# Reshaping a nanobody against a DMSO reductase family chaperone

The surface this nanobody covers is built from several helices and a neighbouring loop, with hydrophobic patches set among acidic and basic side chains. It belongs to a DMSO reductase family type II enzyme chaperone from Pseudomonadota. All structures and outcomes here are computed predictions, plausible but never measured.

Target sequence: MTAAHAPPMPAVARAEARGSIYRLAAAALGYPLAETQQAFADGRFHQSLDDAWQRLSGEPWPRLAPSASLTDLEVGYMATFIHGDKGKPRVPLVANAYPDLLAGLSPGSYLLNVQAFYRHFGLTAALGDEGLKDEPDHLVAMLEFCALLCHLERRALEGDADVSPYRRAQRDFLARCLGPLLHAVRESYARQRDLGLDATLEHLIETLPDWADRQCRALEAEVGPCPDPGSSKATPDTASQPLWD

Starting nanobody (VHH): EVQLVESGGGLVQPGGSLRLSCAASRFGLFILVMYWVRQAPGKGLEWVSEIFLRISFRKYPDSVKGRFTISRDNAKNTLYLQMNSLRPEDTAVYYCAAEVDGGDVVDDDDSDYRGQGTLVTVSS

Predicted structure:
């Protein structure tokens, strides 16, 4: 009765859970704020992430000891993602710091491709009075973009509109941009030791790459495989298609 | 719970400018998006601008693009709408709104929050 007849998870609930994971990851991996450390310390962050994680994976998110203070959270963050050798972070959070991700593109061409995703959905980059640099290939920007796509998918479902453009955009962005960056960040972090990074941030770096791969496969099951931009030269109907029309 | 209070409305001549403010009790990890909507007399709600917290992705409808700018100040927990080149058709009650991730709190339908509004009148 339990496993064979359980109703499928509604599409709205899946989009919400996926979006929550992206948003919470973006919040945690952004520069530390007092509110973020408080949410780690009082269990609010764990409760929200565990709820979404269990709904999608069926497994709990582990209980992890928070940094003892905002200062400790900041020190580990700075040591990991900001400080390093020759003016480069030990674990960069921008894609252009990882030459293998660029797949032969120049850094400028890669950034234009990322911005094309954003512009298709009418997004305008921030002006400088809001405290964030204009780094469209930053992991936090990519995570927030995926959260936005989940939000748009949810609104389309509730309005009985076509969700396929939002699901194809998620599939393609995961396969081409976010997934590869997540894997590169994890590999870079694995070479480090004793940086004092907060346990939640460390676990996110370690688990999100495989989770993102699973989301991409689930989306491919719904809307078809992600086209390989460099592999098909055979058919005219696939060689020049837009990213997610 | 997020509480939103708008201010800065008033009477202004066509071509003039106003800056609306929205004081929030907190910006919080759990707010997904903040936005401005407006309601002209006898009309429904019209989306005016939208900003994602943490990353400053912004959206505007064509009716206000180039004239209106959404921004935020994290130190003051305040969202702003700068309105320039105002026209009589911009006359409306303007509301600040926030959407929280529905999975963050076990609430019935408290995923959207909206203030009480501030009136903007553009008239000679």
């Amino acid at each position: 009765m339990t496993a064979a007849h359980a109703p499928p998870m509604p599409a709205v609930a899946r989009a919400e859970a996926r979006g929550s994971i992206y948003r919470l990851a973006a919040a945690a991996l952004g520069y530390p704020l007092a509110e973020t450390q408080q949410a780690f310390a009082d269990g609010r962050f764990h409760q929200s992430l565990d709820d979404a994680w269990q709904r999608l994976s069926g497994e709990p998110w582990p209980r992890l000891a928070p940094s003892a203070s905002l200062t400790d959270l900041e020190v580990g963050y700075m040591a990991t993602f900001i400080h390093g050798d020759k003016g480069k972070p030990r674990v960069p959070l921008v894609a252009n710091a990882y030459p293998d991700l660029l797949a032969g593109l120049s850094p400028g061409s890669y950034l234009l491709n990322v911005q094309a995703f954003y512009r298709h959905f009418g997004l305008t980059a921030a002006l400088g009075d809001e405290g964030l640099k204009d780094e469209p290939d930053h992991l936090v920007a990519m995570l927030e973009f995926c959260a936005l796509l989940c939000h748009l998918e949810r609104r389309a479902l509730e309005g009985d509109a076509d969700v396929s453009p939002y699901r194809r955009a998620q599939r393609d962005f995961l396969a081409r941009c976010l997934g590869p960056l997540l894997h590169a960040v994890r590999e870079s972090y694995a070479r480090q030791r004793d940086l004092g990074l907060d346990a939640t941030l460390e676990h996110l770096i370690e688990t999100l790459p495989d989770w993102a791969d699973r989301q991409c496969r689930a989306l491919e099951a719904e809307v078809g495989p992600c086209p390989d931009p460099g592999s098909s030269k055979a058919t005219p109907d696939t060689a020049s298609q837009p990213l997610w029309d | 719970e997020v509480q939103l209070v708008e201010s800065g409305g008033g009477l202004v001549q066509p071509g003039g400018s106003l800056r609306l403010s929205c004081a929030a009790s907190r910006f919080g990890l759990f707010i997904l998006v903040m936005y401005w909507v407006r309601q002209a007399p006898g009309k429904g709600l019209e989306w005016v601008s939208e900003i994602f917290l943490r990353i400053s992705f912004r959206k505007y409808p064509d009716s206000v693009k180039g004239r209106f700018t959404i921004s935020r100040d994290n130190a003051k927990n305040t969202l702003y709408l700068q309105m320039n080149s105002l026209r009589p058709e911009d006359t409306a009650v303007y509301y600040c709104a926030a959407e929280v991730d529905g999975g963050d709190v076990v609430d019935d339908d408290d995923s959207d929050y909206r203030g009480q509004g501030t009136l903007v009148t553009v008239s000679s």

Residues are numbered sequentially along each chain, without an antibody numbering scheme. At the start, the binder's CDR1 lies against target Arg23, Ala27 and Arg44, its CDR2 covers target Leu123 to Leu132 and the helix bearing Glu144, and its CDR3 pairs with target Arg23 and Arg154. Each candidate is made from the best design so far, called the working design, and compared with it.

## R26H

If R26H is tested, it should come out level with the working design. Binder Arg26 in CDR1 sits near the like charge of target Arg44, whereas histidine makes no lasting contact. Removing a repulsion sounds helpful, but water may already screen this one. Arginine stays.

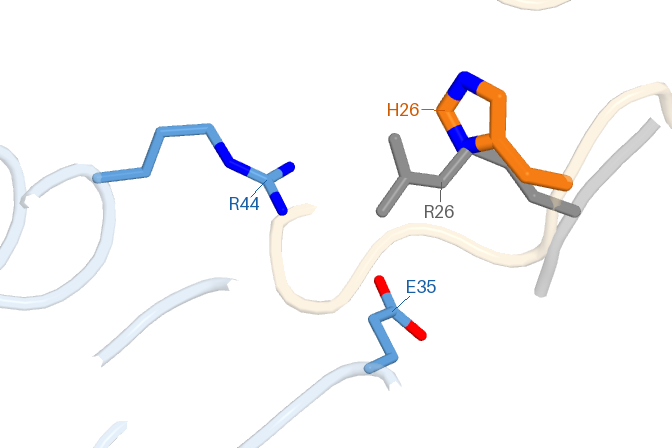
The R26H site, with the old side chain in gray, the new one in orange, and target Glu35 and Arg44 in blue. In every panel, a dashed line is a polar contact in that particular model; some don't hold up in repeat predictions, and the text doesn't count them.

## R54V

The sequence containing R54V is predicted to bind more loosely. Binder Arg54 in CDR2 rests against target Ala27 and Leu33 and hydrogen-bonds to Thr36. Valine is short and has no polar group, so it probably cannot do either job, though the candidate has no reliable binding geometry to confirm this.

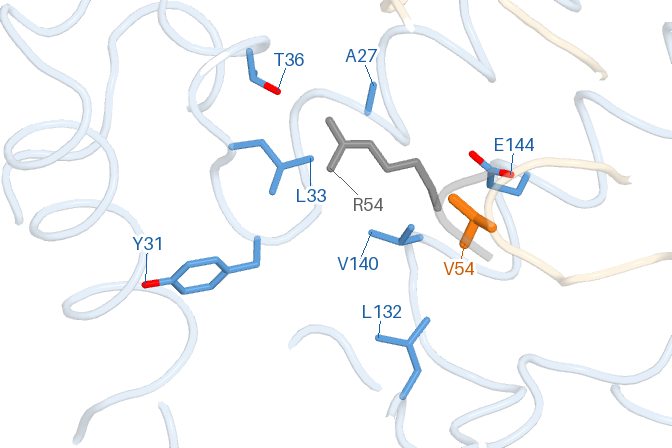
R54V among target Ala27, Leu33, Thr36 and Glu144.

## F57S

For variant F57S, predicted affinity is similar to the working design's. Binder Phe57 in CDR2 lies against target Tyr118 and Leu123, while serine touches target Leu148 instead. Binder Arg54 gains a salt bridge to target Glu144, which may offset the lost packing. A tie is not adopted, so phenylalanine remains.

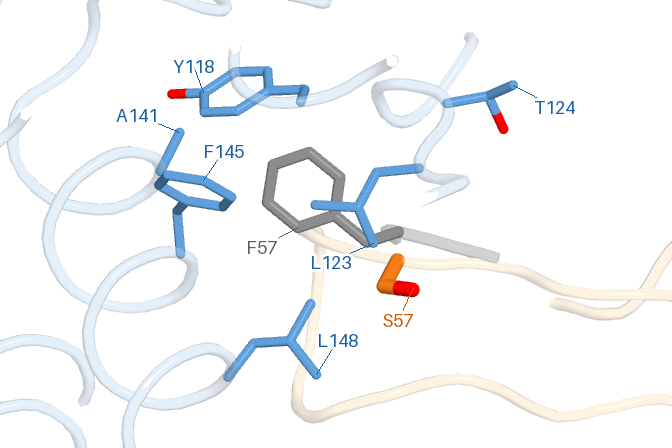
F57S beside target Tyr118, Leu123 and Leu148.

## F52K

F52K should fall far behind the working design if tested. Binder Phe52 in CDR2 covers target Leu148, and with lysine there the nanobody cannot be placed with confidence. A likely reason is that a charged group is costly to bury against leucine.

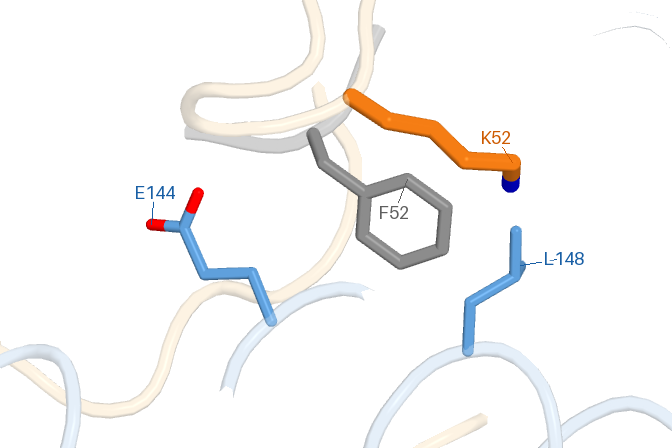
F52K near target Glu144 and Leu148.

## D101R + G103Y

The sequence containing D101R + G103Y is expected to bind about as tightly as before. In CDR3, binder Asp101 hydrogen-bonds to target Ser20 and forms a salt bridge with Arg23. Arginine finds another partner, target Glu16, but also approaches the positive target Arg154, which loses its bridge to binder Glu99. Binder Tyr103 only grazes target Ser48 and Arg55, where glycine had no steady contact. Gains and losses appear to cancel, and neither substitution is kept.

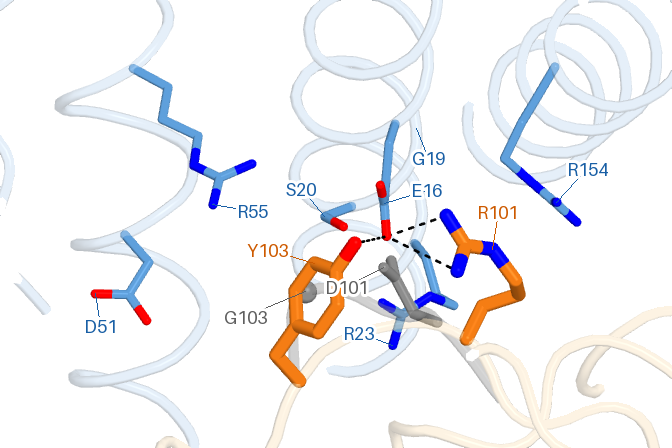
D101R + G103Y with target Glu16, Ser20, Arg23, Arg55 and Arg154.

## R54K + F57R + D101G

For R54K + F57R + D101G, predicted affinity is far lower. The binder gives up the arginine that reaches target Thr36, the ring against target Tyr118 and the acid paired with target Arg23. No dependable complex emerges. Disturbing these patches together may be too much, but the blame cannot be divided among the substitutions.

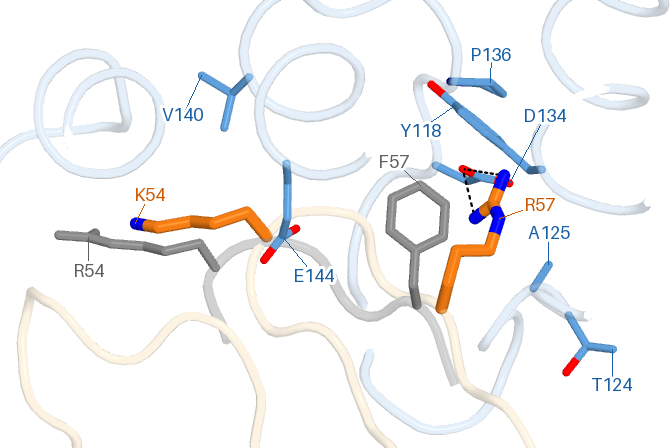
F57R and R54K near target Tyr118, Asp134 and Glu144.

## F30M + R54N + G103E

In a test, F30M + R54N + G103E should trail the working design. Beforehand, binder Phe30 leans on target Leu24 and Arg44, and binder Gly103 has no steady partner. The new contacts are uncertain. Losing binder Arg54 is a reasonable suspect, since asparagine, like valine, lacks its reach, but the other changes may contribute.

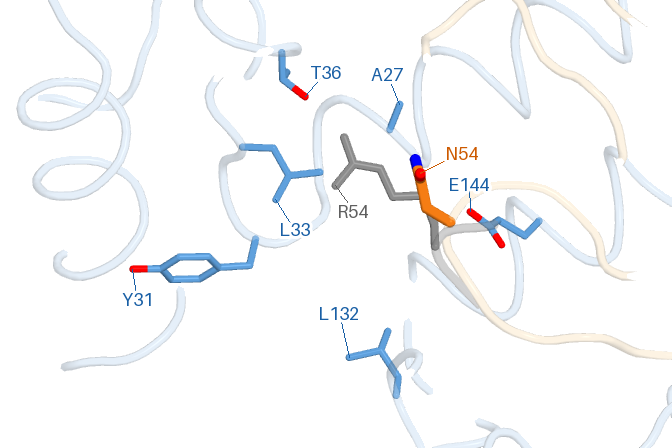
R54N among target Ala27, Leu33 and Thr36.

## D101E

The sequence containing D101E is modelled to bind with much the same tightness. The longer acid keeps the salt bridge to target Arg23 and loses the hydrogen bond to target Ser20, while binder Glu99 gains a bridge to target Arg155. Binder position 101 seems accommodating, and aspartate stays.

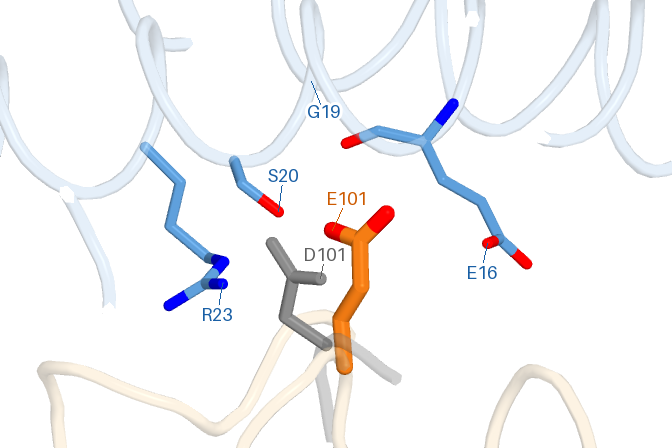
D101E facing target Ser20 and Arg23.

## F30W + F52N

With F30W + F52N, computed affinity is far below the working design's. Tryptophan enlarges the CDR1 ring beside target Leu24 and Arg44, while asparagine replaces the CDR2 ring on target Leu148. The candidate settles into no trustworthy arrangement. As with F52K, a polar residue at binder position 52 accompanies a large loss, although tryptophan's share is unknown.

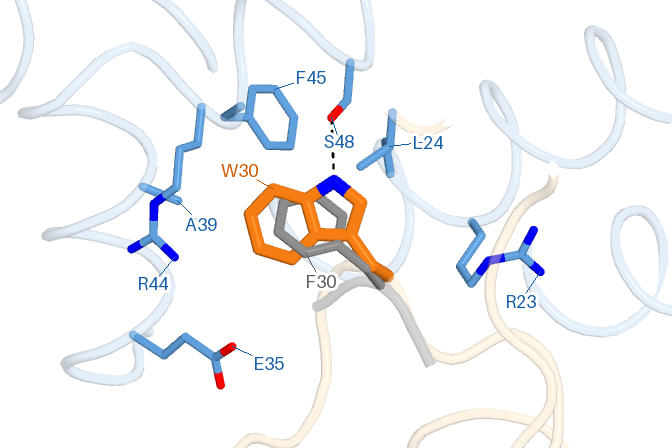
F30W near target Arg23, Leu24, Arg44 and Phe45.

## R58K

If tested, R58K should finish even with the working design. Binder Arg58 in CDR2 pairs backbone to backbone with target Thr124, touches Leu127 and bridges to Asp129 and Glu130. Lysine retains just the bridge to target Glu130, suggesting that a positive charge near this acidic loop may be enough. Arginine is retained.

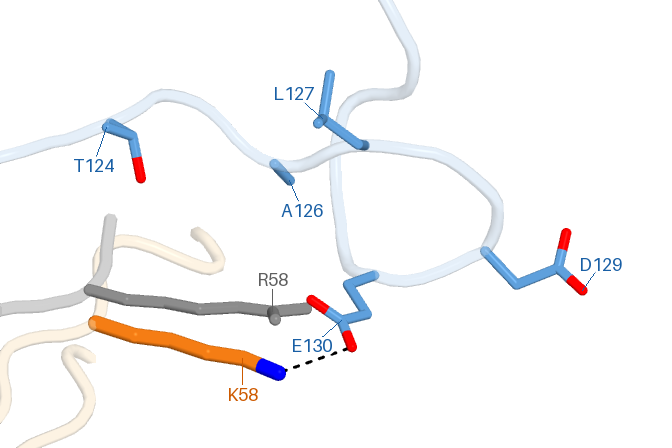
R58K beside target Thr124, Leu127, Asp129 and Glu130.

## L53H + S56H + K59Y

The sequence containing L53H + S56H + K59Y is predicted to hold the target more loosely. In the working design's CDR2, Leu53 brushes target Glu144, Ser56 meets target Ala126, and Lys59 lies along target Leu123. Rings at all these positions may crowd the loop, but the resulting complex is too uncertain to show it.

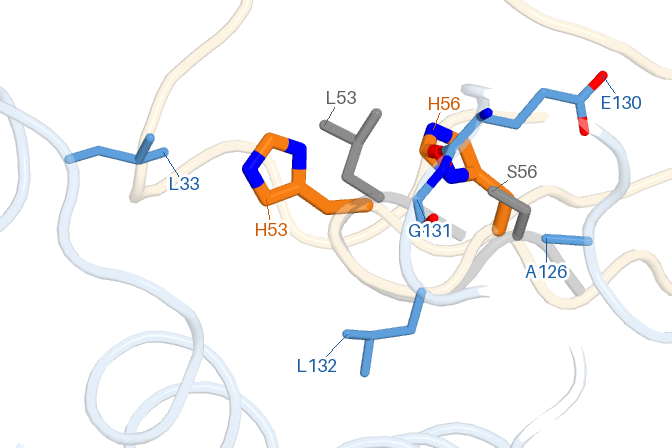
S56H and L53H near target Leu33, Ala126 and Leu132.

## L29Y + R54H + S56A

For L29Y + R54H + S56A, expected affinity is lower. Binder Leu29 in CDR1 fits against target Ala27 and Thr36, with its backbone bonded to target Arg23. Tyrosine needs more room there, and alanine removes a hydroxyl beside target Ala126. No firm placement is found. Replacing binder Arg54 again accompanies a loss, without being isolated as its cause, and the starting sequence remains the working design.

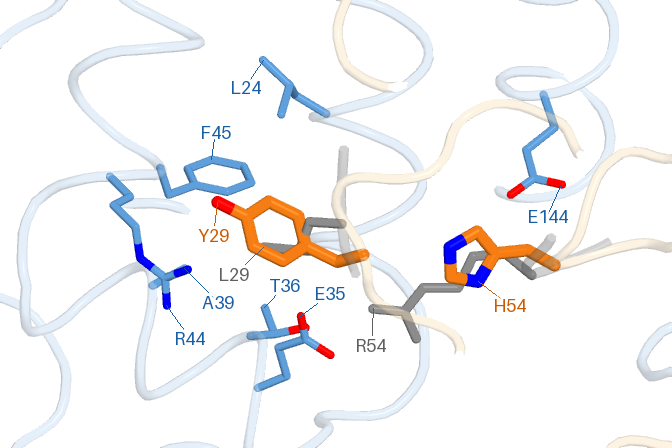
L29Y and R54H with target Leu24, Thr36, Ala39 and Glu144.

## F30S

If F30S is tested, it should come out ahead of the working design. Binder Phe30's contacts with target Leu24 and Arg44 disappear, and serine scarcely reaches target Arg23, so local contacts do not explain the gain.

Farther away, target Glu144 trades its hydrogen bond with the backbone of binder Ile55 for bonds to the backbone and side chain of binder Ser56. Perhaps removing bulk from CDR1 lets CDR2 settle differently. A side chain can touch the target without being the best occupant of its position. F30S is carried forward.

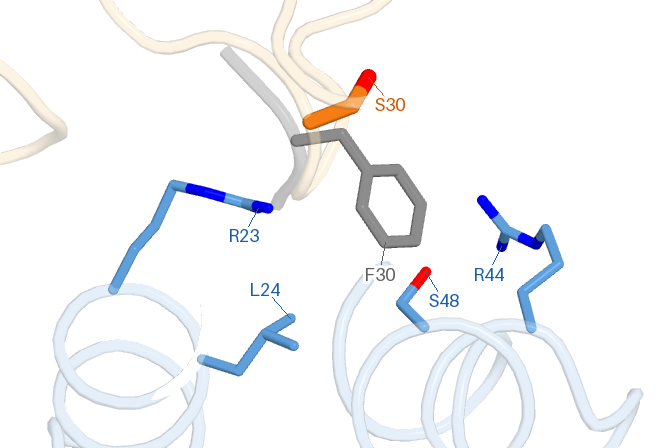
F30S beside target Arg23, Leu24, Arg44 and Ser48.

## I55A

The sequence containing I55A is predicted to bind more loosely than the new working design. Binder Ile55 in CDR2 now rests on target Gly131 and Leu132. With alanine the nanobody shifts, and the smaller residue meets target Ala141 and Glu144, bonding to the latter through its backbone. Binder Phe52 and Arg54 gain contact with target Glu144, but binder Leu53 loses its packing. The new fit apparently does not repay what is lost, so this candidate is set aside.

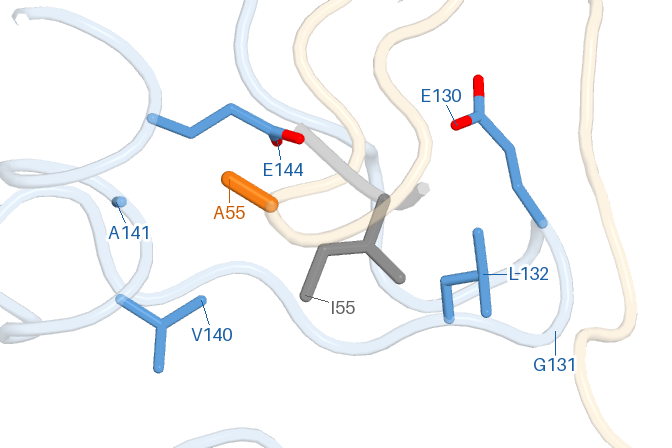
I55A among target Gly131, Leu132, Ala141 and Glu144.

## V33F + I55A + G102K

For V33F + I55A + G102K, predicted affinity is higher. Binder Val33 in CDR1 hardly reaches target His151, whereas phenylalanine presses against it and against Leu243 and Trp244 in the target's C-terminal tail. In CDR3, Lys102 replaces a glycine with no steady contact and forms a salt bridge to target Asp245, though it also nears the positive target Arg154. Binder Ala55 again moves onto target Ala141 and Glu144.

The nanobody shifts, and its Tyr35, Trp47 and Glu50 meet target Trp244, Gln241 and Pro242, respectively. Since I55A alone is unfavorable, the gain probably needs one or both of its companions, plausibly through this hold on the tail. All three substitutions enter the working design.

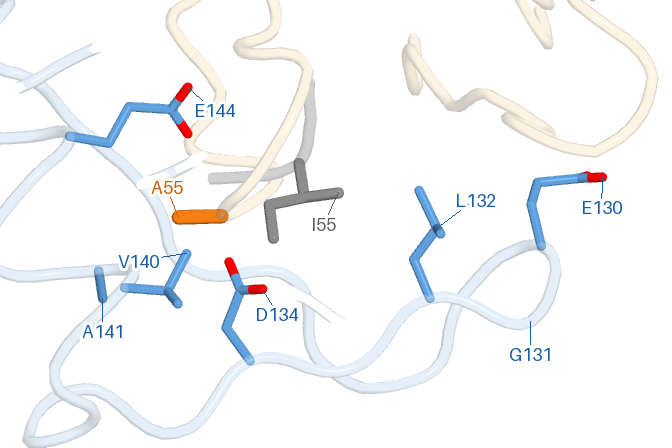
I55A with target Leu132, Asp134, Ala141 and Glu144.

## G28L

If tested, G28L should land behind the working design. Binder Gly28 in CDR1 skims target Glu35, and leucine finds no steady partner. Its neighbours gain some packing, but binder Phe33 loses target Trp244, and binder Trp47 loses target Ser240 and Gln241. Glycine may permit a loop shape that keeps the tail engaged, and it stays.

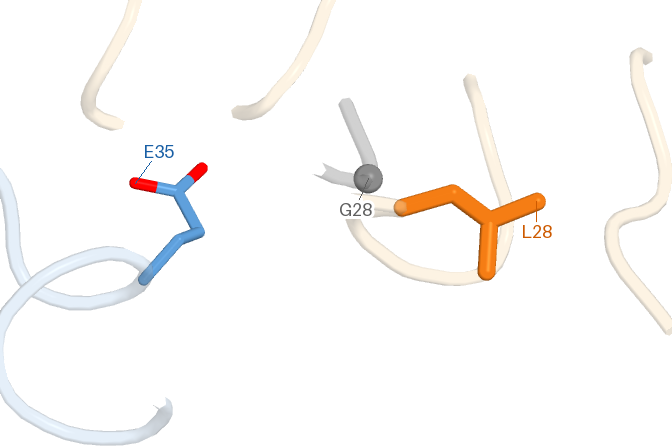
G28L near target Glu35.

## Y35V + S56G

The sequence containing Y35V + S56G is predicted to bind more tightly. At binder position 35 in CDR1, valine contacts target Trp244 just as tyrosine does. In CDR2, Gly56 keeps serine's light touch on target Thr124, Ala126 and Glu144, adds Ala125, and leaves Leu132 and Asp134. These small differences do not explain the gain. Valine may give the tryptophan more room, or glycine may ease the loop's turn, but neither is tried alone. Both are kept.

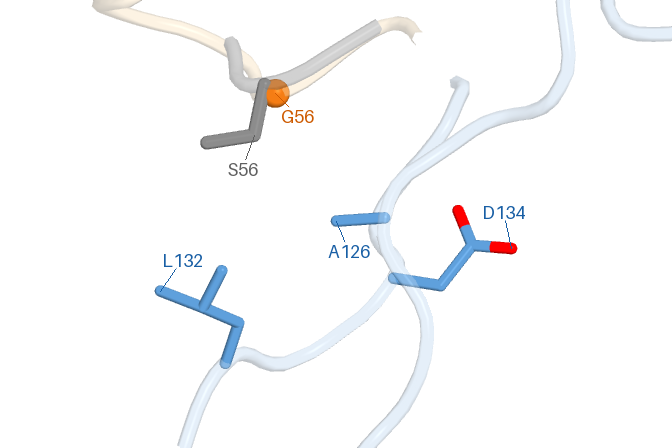
S56G beside target Ala126, Leu132 and Asp134.

## The resulting design

The best design overall carries F30S + V33F + Y35V + I55A + S56G + G102K. It is predicted to bind far better than the starting nanobody, and its interface is modelled with confidence.

Final sequence: EVQLVESGGGLVQPGGSLRLSCAASRFGLSILFMVWVRQAPGKGLEWVSEIFLRAGFRKYPDSVKGRFTISRDNAKNTLYLQMNSLRPEDTAVYYCAAEVDKGDVVDDDDSDYRGQGTLVTVSS

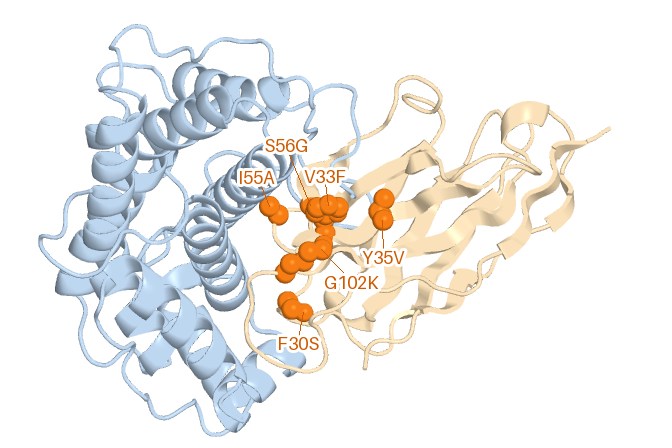
The whole final complex, with the target in pale blue, the binder in pale orange and the side chains that differ from the start as orange spheres.

## What this target wants from a binder

The predictions favor a CDR2 that keeps the hydrophobic ring of Phe52 and the long side chain of Arg54. In the final complex, the former lies on target Glu144, Leu148 and Leu243, and the latter on target Ala26, Ala27 and Glu144. They also favor a hydrophobic seat for the target's tail, with binder Phe33, Val35, Val37 and Leu45 around target Trp244, and binder Glu50 and Lys59 hydrogen-bonding to the tail's backbone.

Small side chains are preferred at binder positions 28 and 30. Binder Ala55 and Gly56 are supported only in combination, as are Phe33, Val35 and Lys102, whose salt bridge is absent from the final interface. Complementary charges, binder Arg58 with target Asp129 and binder Asp101 with target Arg23, persist but tolerate conservative swaps.

The predictions argue against polar or charged residues at binder position 52, replacing Arg54, adding bulk at Gly28, and shortening Ile55 on its own.